Researcher: The target is a bacterial ABM domain-containing protein: MWRSDDGPILFRNTMRITDGHLEEFRDAVRRAVEFVEAHGPQLMVDVFVDEERMVAHSYQLYRDSDAIREHWQLSDPYIRGVMEHCAVESFEVHGDPDDDIRAGLRPMAEGGVPLTITGRTVGFARFV

The starting nanobody, numbered sequentially, is: EVQLVESGGGLVQAGGSLRLSCVASGITGGFTYVAWYRQPPGNERDWVATIISGLTFYADSVKGRFTVSRDNAKNTLYLQMNSLEPEDTATYYCWDMIYSIWGQGTLVTVSS

In silico complex, binder last:
Amino acid sequence: MWRSDDGPILFRNTMRITDGHLEEFRDAVRRAVEFVEAHGPQLMVDVFVDEERMVAHSYQLYRDSDAIREHWQLSDPYIRGVMEHCAVESFEVHGDPDDDIRAGLRPMAEGGVPLTITGRTVGFARFV
Amino acid sequence: EVQLVESGGGLVQAGGSLRLSCVASGITGGFTYVAWYRQPPGNERDWVATIISGLTFYADSVKGRFTVSRDNAKNTLYLQMNSLEPEDTATYYCWDMIYSIWGQGTLVTVSS
Repeated sequence: MWRSDDGPILFRNTMRITDGHLEEFRDAVRRAVEFVEAHGPQLMVDVFVDEERMVAHSYQLYRDSDAIREHWQLSDPYIRGVMEHCAVESFEVHGDPDDDIRAGLRPMAEGGVPLTITGRTVGFARFV
Repeated sequence: EVQLVESGGGLVQAGGSLRLSCVASGITGGFTYVAWYRQPPGNERDWVATIISGLTFYADSVKGRFTVSRDNAKNTLYLQMNSLEPEDTATYYCWDMIYSIWGQGTLVTVSS
């Protein structure tokens, strides 16, 4: 059980899917998730698509800030492949990413993407 | 070891242009999450422009005047600065978020 921001960091990325690109988006996401399952540092990746609204939610759990940087370095072609078919509508961070991650994310907010970073009160994870 | 080296700074008159370069060495995974910052004399370091995974973002004070770009084959980040103003006078730093490192900076002085 985590009682402060020493625990893992959760990202929630809300993406607006480009009109007419639903199948391309699904294909790009599948390729990205398959790659990170095999090679990436995330403890969890889960992506949900609301086809009626053309919106997707990606949830990614990282052990720490180094894992976030590792993913961004390792997976850049796949991240760009997904972003060809959507735009970031909002970005939420839960936990305590380090100052460099915070500084790296701030430009999204300044560019008009709603960004929130919210500290942990308490939590745990259990996987079967 | 990853290192960043900025170049292209100098003295320029207001309304002029400069192009800054930041060359990365020791990079194994590409030059993908990178930014320009600047530190005006006697002030804090301010964010200028960022590339995150192919997306670009700019501070309001430089939008329309500055353009950030990247050459992945050369591991080089560029900052094209047009319509320079005296308020743009600063030491310009390249920053890599992945490796958490800064370059040493290159001085830009814009005279009126």

Modeller: Every structure here, and every gain, loss or tie in binding, is a computational estimate rather than a measurement.

Researcher: How would you describe the impact of mutating the binder's methionine 97 to leucine? It sits in CDR3, against the target's Trp72, Ile101 and Gly104.

Modeller: Negligible, most likely. Leucine keeps Trp72 and Gly104 and trades Ile101 for Asp100, while the binder's Tyr33 gains a hydrogen bond to the Gly104 backbone. Similar size and hydrophobicity probably explain the tie. The starting design remains the template, our running best.

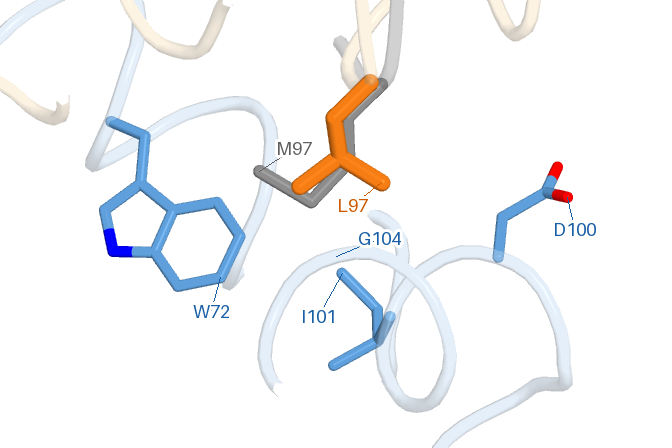
Methionine 97 to leucine beside Trp72, Asp100, Ile101 and Gly104, with the old side chain gray, the new orange and target residues blue. Dashes in these pictures mark polar contacts in a single prediction; the description keeps to bonds found in a majority of the models.

Researcher: Does combining tyrosine 33 to phenylalanine with serine 100 to aspartate improve or worsen binding? Tyr33, in CDR1, rests on the target's Trp72; Ser100, in CDR3, hydrogen-bonds to the target's Asp100.

Modeller: It is predicted to worsen it greatly, leaving no reliable pose. Two facing aspartates could repel, but this mutant cannot separate the mutations.

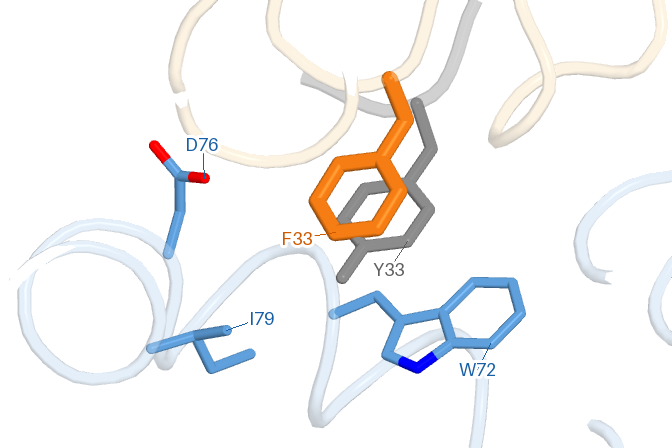
Tyrosine 33 to phenylalanine, with the target's Trp72, Asp76 and Ile79.

Researcher: Can I order threonine 32 to asparagine with phenylalanine 57 to glutamine without losing binding? Thr32, in CDR1, touches the target's Asp76; Phe57, in CDR2, covers its Pro107, Met108 and Gly111.

Modeller: No, predicted binding drops sharply and the pose becomes uncertain. A polar amide may suit that nonpolar patch poorly, though either mutation could be responsible.

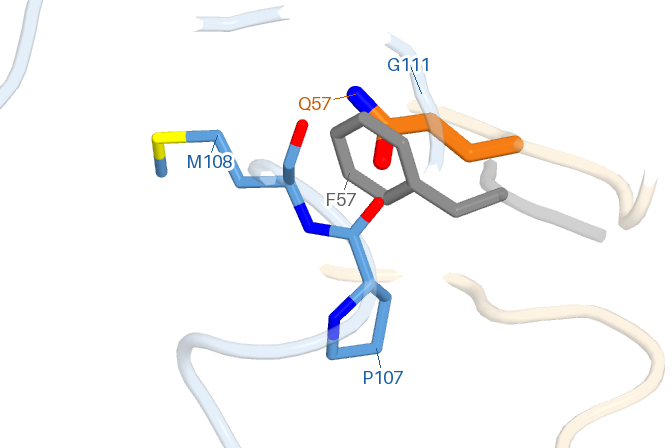
Phenylalanine 57 to glutamine, with the target's Pro107, Met108 and Gly111.

Researcher: What is the impact of serine 53 to glycine? This CDR2 serine hydrogen-bonds to the target's Asp76.

Modeller: Negative, most likely, with no dependable pose. Glycine removes the hydroxyl and may loosen the loop.

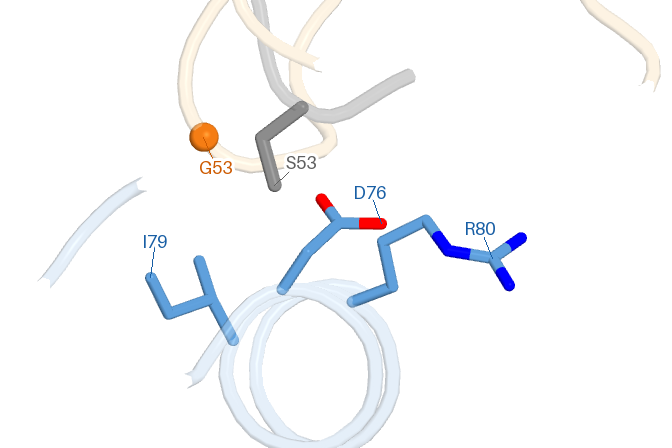
Serine 53 to glycine, with the target's Asp76, Ile79 and Arg80.

Researcher: Does serine 53 to glycine together with isoleucine 98 to leucine help or hurt? Ile98, in CDR3, lies against the target's Gln73.

Modeller: It hurts predicted binding, and the pose is again unresolved. The glycine alone does much the same, so leucine's own effect is unclear.

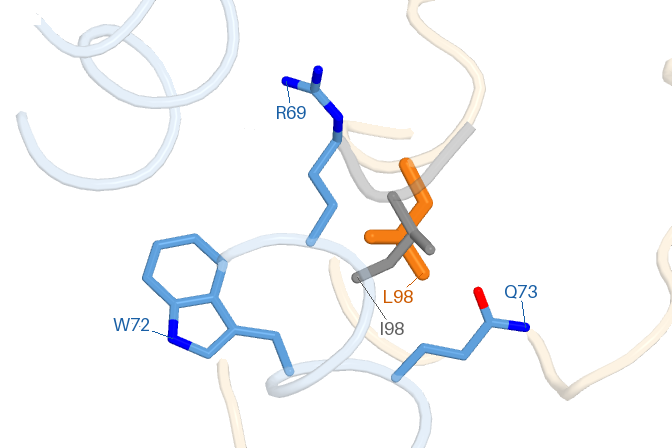
Isoleucine 98 to leucine, with the target's Arg69, Trp72 and Gln73.

Researcher: Can I safely order phenylalanine 57 to lysine with isoleucine 98 to methionine? That changes the residues facing the target's Pro107 patch and Gln73.

Modeller: No, expect a large loss, with no trustworthy pose. Putting a charge on a nonpolar surface could be costly, but the methionine may contribute too.

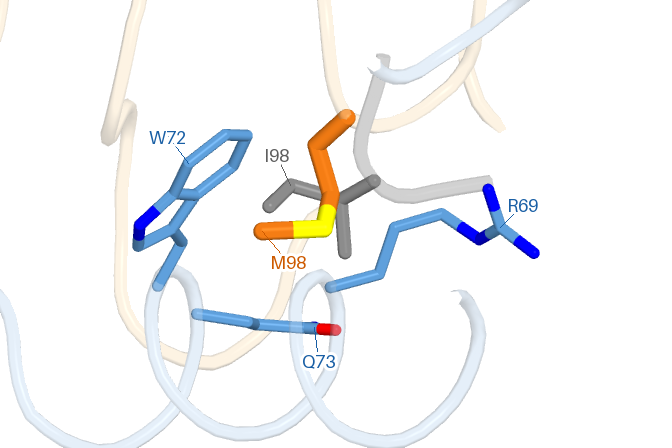
Isoleucine 98 to methionine, with the target's Arg69, Trp72 and Gln73.

Researcher: How would you rate phenylalanine 57 to leucine alone, replacing the ring over the target's Pro107, Met108 and Gly111?

Modeller: Positive, most likely. Leucine holds Pro107 and Met108, although the Gly111 contact goes and the binder's Thr50 leaves Pro107. Lost contacts don't explain a gain; perhaps a smaller hydrophobic side chain fits more comfortably. This mutant becomes the template.

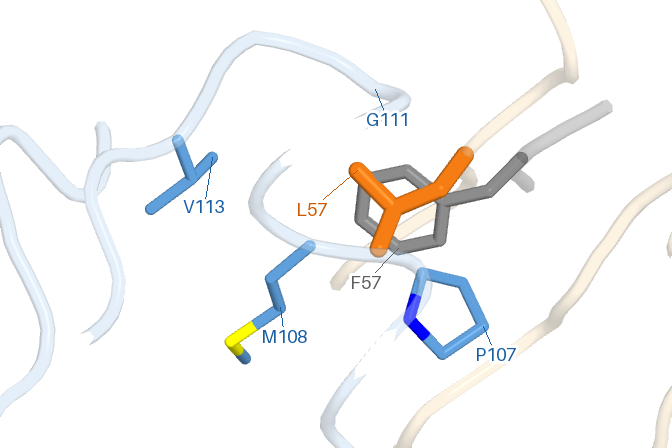
Phenylalanine 57 to leucine, with the target's Pro107, Met108, Gly111 and Val113.

Researcher: Does glycine 29 to proline improve or worsen binding? This CDR1 glycine only grazes the target's Gln73.

Modeller: Neither; it looks neutral in the prediction. Proline settles against Gln73, but that contact alone apparently adds little. Glycine stays.

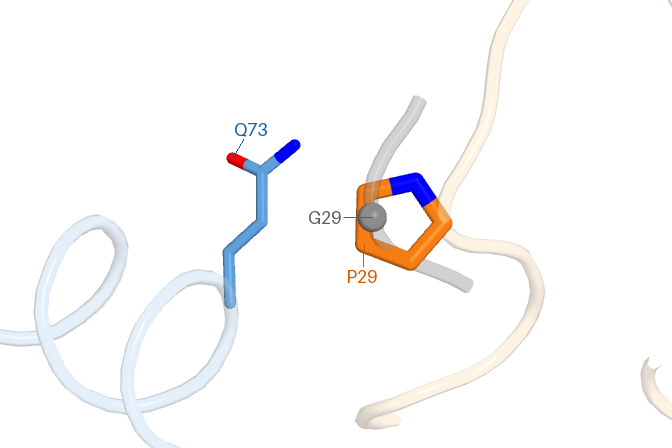
Glycine 29 to proline, with the target's Gln73.

Researcher: Can I order serine 100 to aspartate by itself, replacing the hydrogen-bond partner of the target's Asp100?

Modeller: No, binding likely drops steeply, and no convincing pose emerges. A hydroxyl can donate a hydrogen bond to a carboxylate, whereas another carboxylate probably repels it. This could also account for the earlier paired loss.

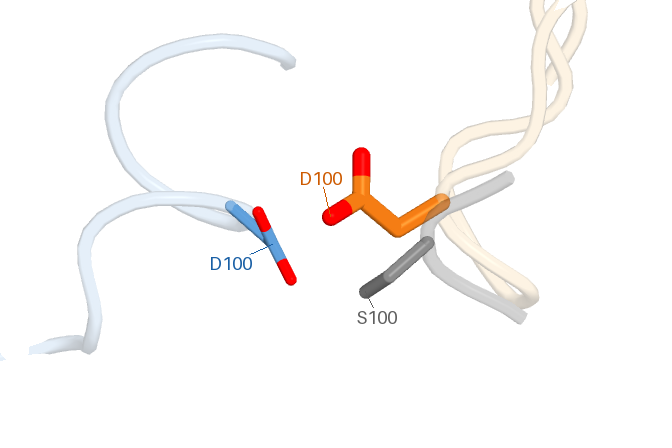
Serine 100 to aspartate, with the target's Asp100.

Researcher: What impact does glycine 29 to tyrosine have, at that glancing contact with the target's Gln73?

Modeller: Probably positive. Tyrosine lies against Gln73, the binder's Thr32 hydrogen-bonds to Asp76, and Thr50 regains Pro107. Meanwhile its Ser53 loses Ile79 and Met97 loses Ile101. Since proline also reaches Gln73, the benefit may come from the wider adjustment. Tyr29 joins the template.

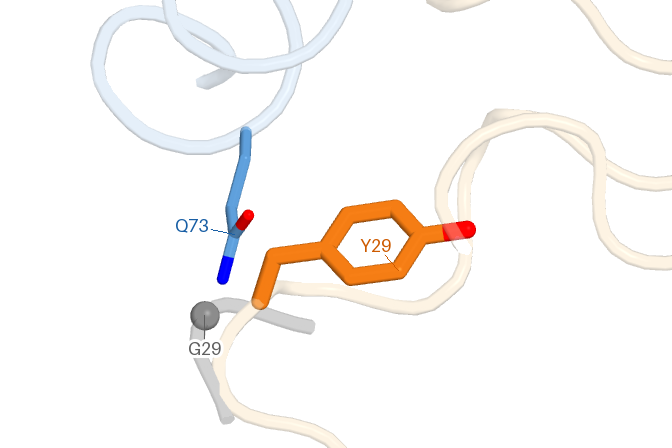
Glycine 29 to tyrosine, with the target's Gln73.

Researcher: Is tyrosine 33 to phenylalanine with isoleucine 52 to leucine better or worse? Tyr33 meets the target's Trp72, while Ile52, in CDR2, just brushes its Gly104 and Met108.

Modeller: Far better, by prediction. Phe33 contacts Trp72, Gly104 and Leu105, and Leu52 also reaches Trp72. The binder's Tyr29 adds Leu74, and its Trp47 adds Gly111. Its Thr32 hydrogen-bonds to the Trp72 backbone instead of Asp76, while Thr28 loses a hydrogen bond to Gln73 and Thr50 leaves Pro107. Closer hydrophobic packing around Trp72 is a plausible cause, though neither mutation can be credited alone. Both enter the template.

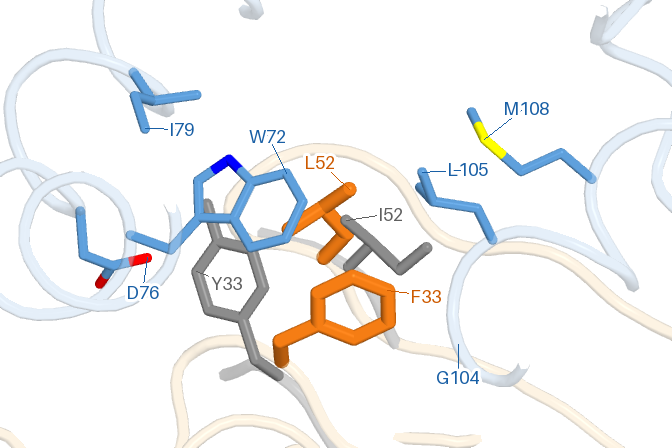
Tyrosine 33 to phenylalanine and isoleucine 52 to leucine, with the target's Trp72, Asp76, Ile79, Gly104, Leu105 and Met108.

Researcher: Can I order tyrosine 99 to histidine without worry? This CDR3 tyrosine hydrogen-bonds to the target's Gln73.

Modeller: Yes, predicted binding holds steady. Histidine keeps a hydrogen bond to Gln73, which probably explains it. The template retains tyrosine.

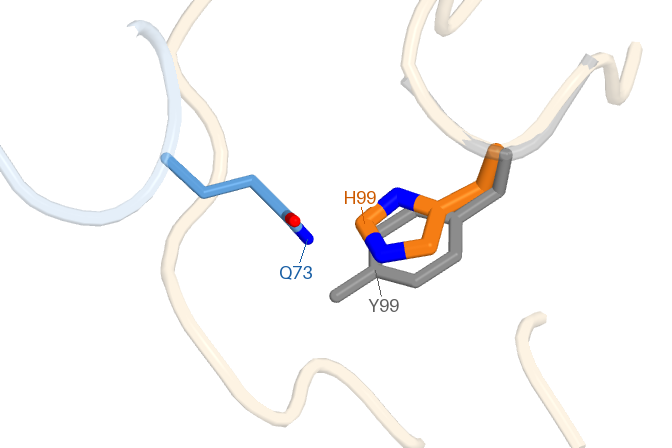
Tyrosine 99 to histidine, with the target's Gln73.

Researcher: How would you describe tyrosine 29 to isoleucine? The ring now leans on the target's Gln73 and Leu74.

Modeller: Its impact is most likely negligible. Isoleucine makes no lasting target contact, so the ring's packing seems dispensable in this template. Tyr29 stays.

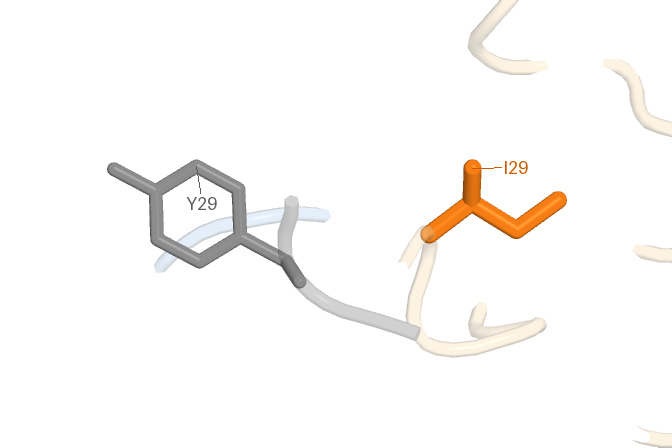
Tyrosine 29 to isoleucine, with the old binder laid onto the new pose and no target residue close enough to draw.

Researcher: Does tyrosine 58 to tryptophan improve or worsen binding? This CDR2 residue scarcely reaches the target's Glu110 and Gly111.

Modeller: It is predicted to worsen it. Tryptophan is just as marginal there, so the contacts don't explain the loss.

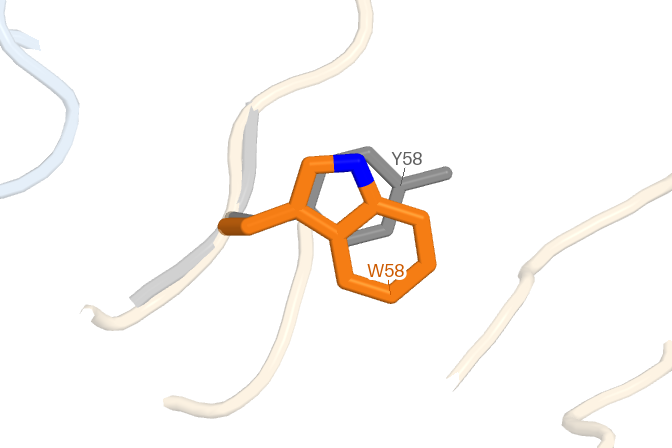
Tyrosine 58 to tryptophan, with no target residue close enough to draw.

Researcher: Is alanine 59 to leucine safe to order? This CDR2 alanine only skims the target's Glu110.

Modeller: Yes, binding is expected to hold. Leucine finds no consistent partner, suggesting a peripheral position. Alanine stays.

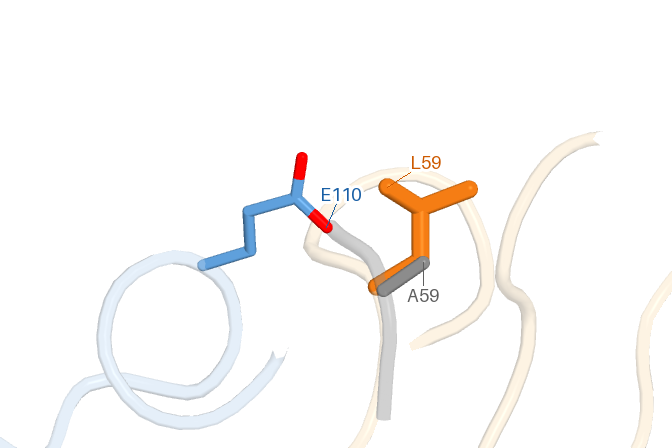
Alanine 59 to leucine, with the target's Glu110.

Researcher: What is the impact of methionine 97 to phenylalanine? Met97 now nestles among the target's Arg69, Trp72, Asp100 and Ile101.

Modeller: Strongly negative, most likely. Phenylalanine touches only Trp72 and Gly104. The binder's Tyr29 loses Leu74, Phe33 loses Gly104, and Thr32 switches its hydrogen bond back to Asp76. Contacts gained by its Thr50 with Pro107 and Leu52 with Met108 don't compensate. The rigid ring probably shifts the binder at a site that accommodates methionine or leucine.

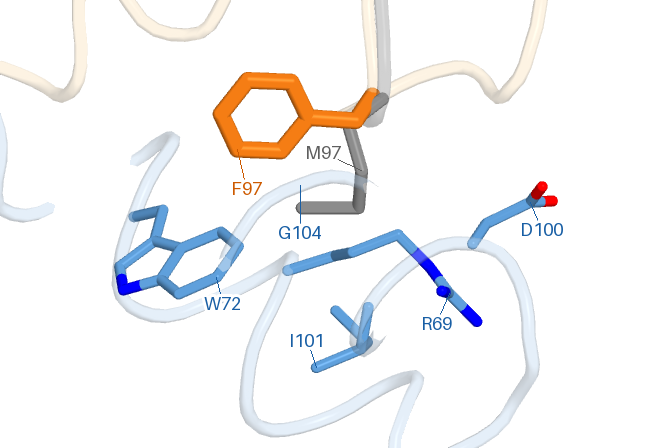
Methionine 97 to phenylalanine, with the target's Arg69, Trp72, Asp100, Ile101 and Gly104.

Researcher: Does tyrosine 29 to leucine help or hurt, replacing the ring on the target's Gln73 and Leu74?

Modeller: It hurts predicted binding. Leucine keeps only Gln73, and the binder's Thr32 loses its hydrogen bond to the Trp72 backbone. That bond may matter, since isoleucine gives up more packing yet ties with tyrosine.

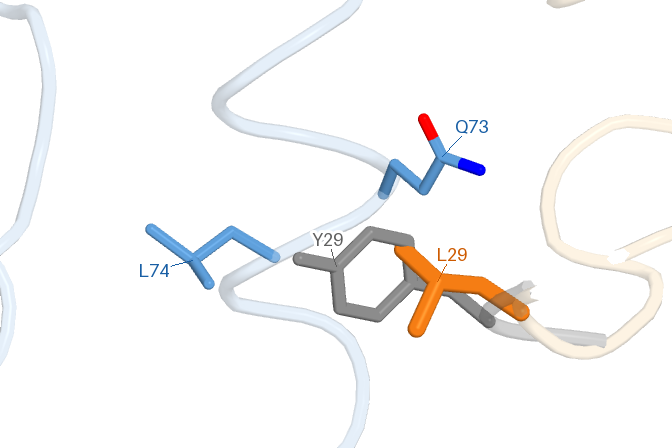
Tyrosine 29 to leucine, with the target's Gln73 and Leu74.

Researcher: Which design is best overall?

Modeller: The template carrying Tyr29, Phe33, Leu52 and Leu57 is predicted to bind far better than the start, with a confidently modelled interface: EVQLVESGGGLVQAGGSLRLSCVASGITYGFTFVAWYRQPPGNERDWVATILSGLTLYADSVKGRFTVSRDNAKNTLYLQMNSLEPEDTATYYCWDMIYSIWGQGTLVTVSS

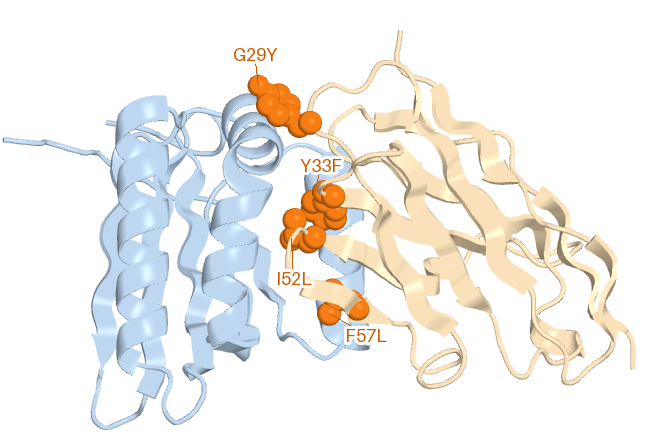
The whole final complex, target pale blue and binder pale orange, with side chains that differ from the start as orange spheres.

Researcher: What does this target want from a binder?

Modeller: The predictions favor hydrophobic packing on its helices, centred on Trp72, which the binder's Phe33, Leu52, Met97 and Ile98 surround. The binder's Trp95 covers Ala103 and Gly104, and its Trp47 covers Pro107, Glu110 and Gly111. Position 97 suits methionine or, in the starting design, leucine. At 57, beside the target's Met108, leucine beats phenylalanine.

They also favor polar partners: the binder's Ser53 for Asp76, Ser100 for Asp100, Thr32 for the Trp72 backbone, and tyrosine or histidine at 99 for Gln73. Its Arg70 forms a salt bridge with Asp76. Tyrosine or isoleucine serves at 29.

The predictions argue against aspartate at 100, phenylalanine at 97, glycine at 53, tryptophan at 58 and leucine at 29. Glutamine and lysine at 57 are also suspect, though each appears only alongside another mutation.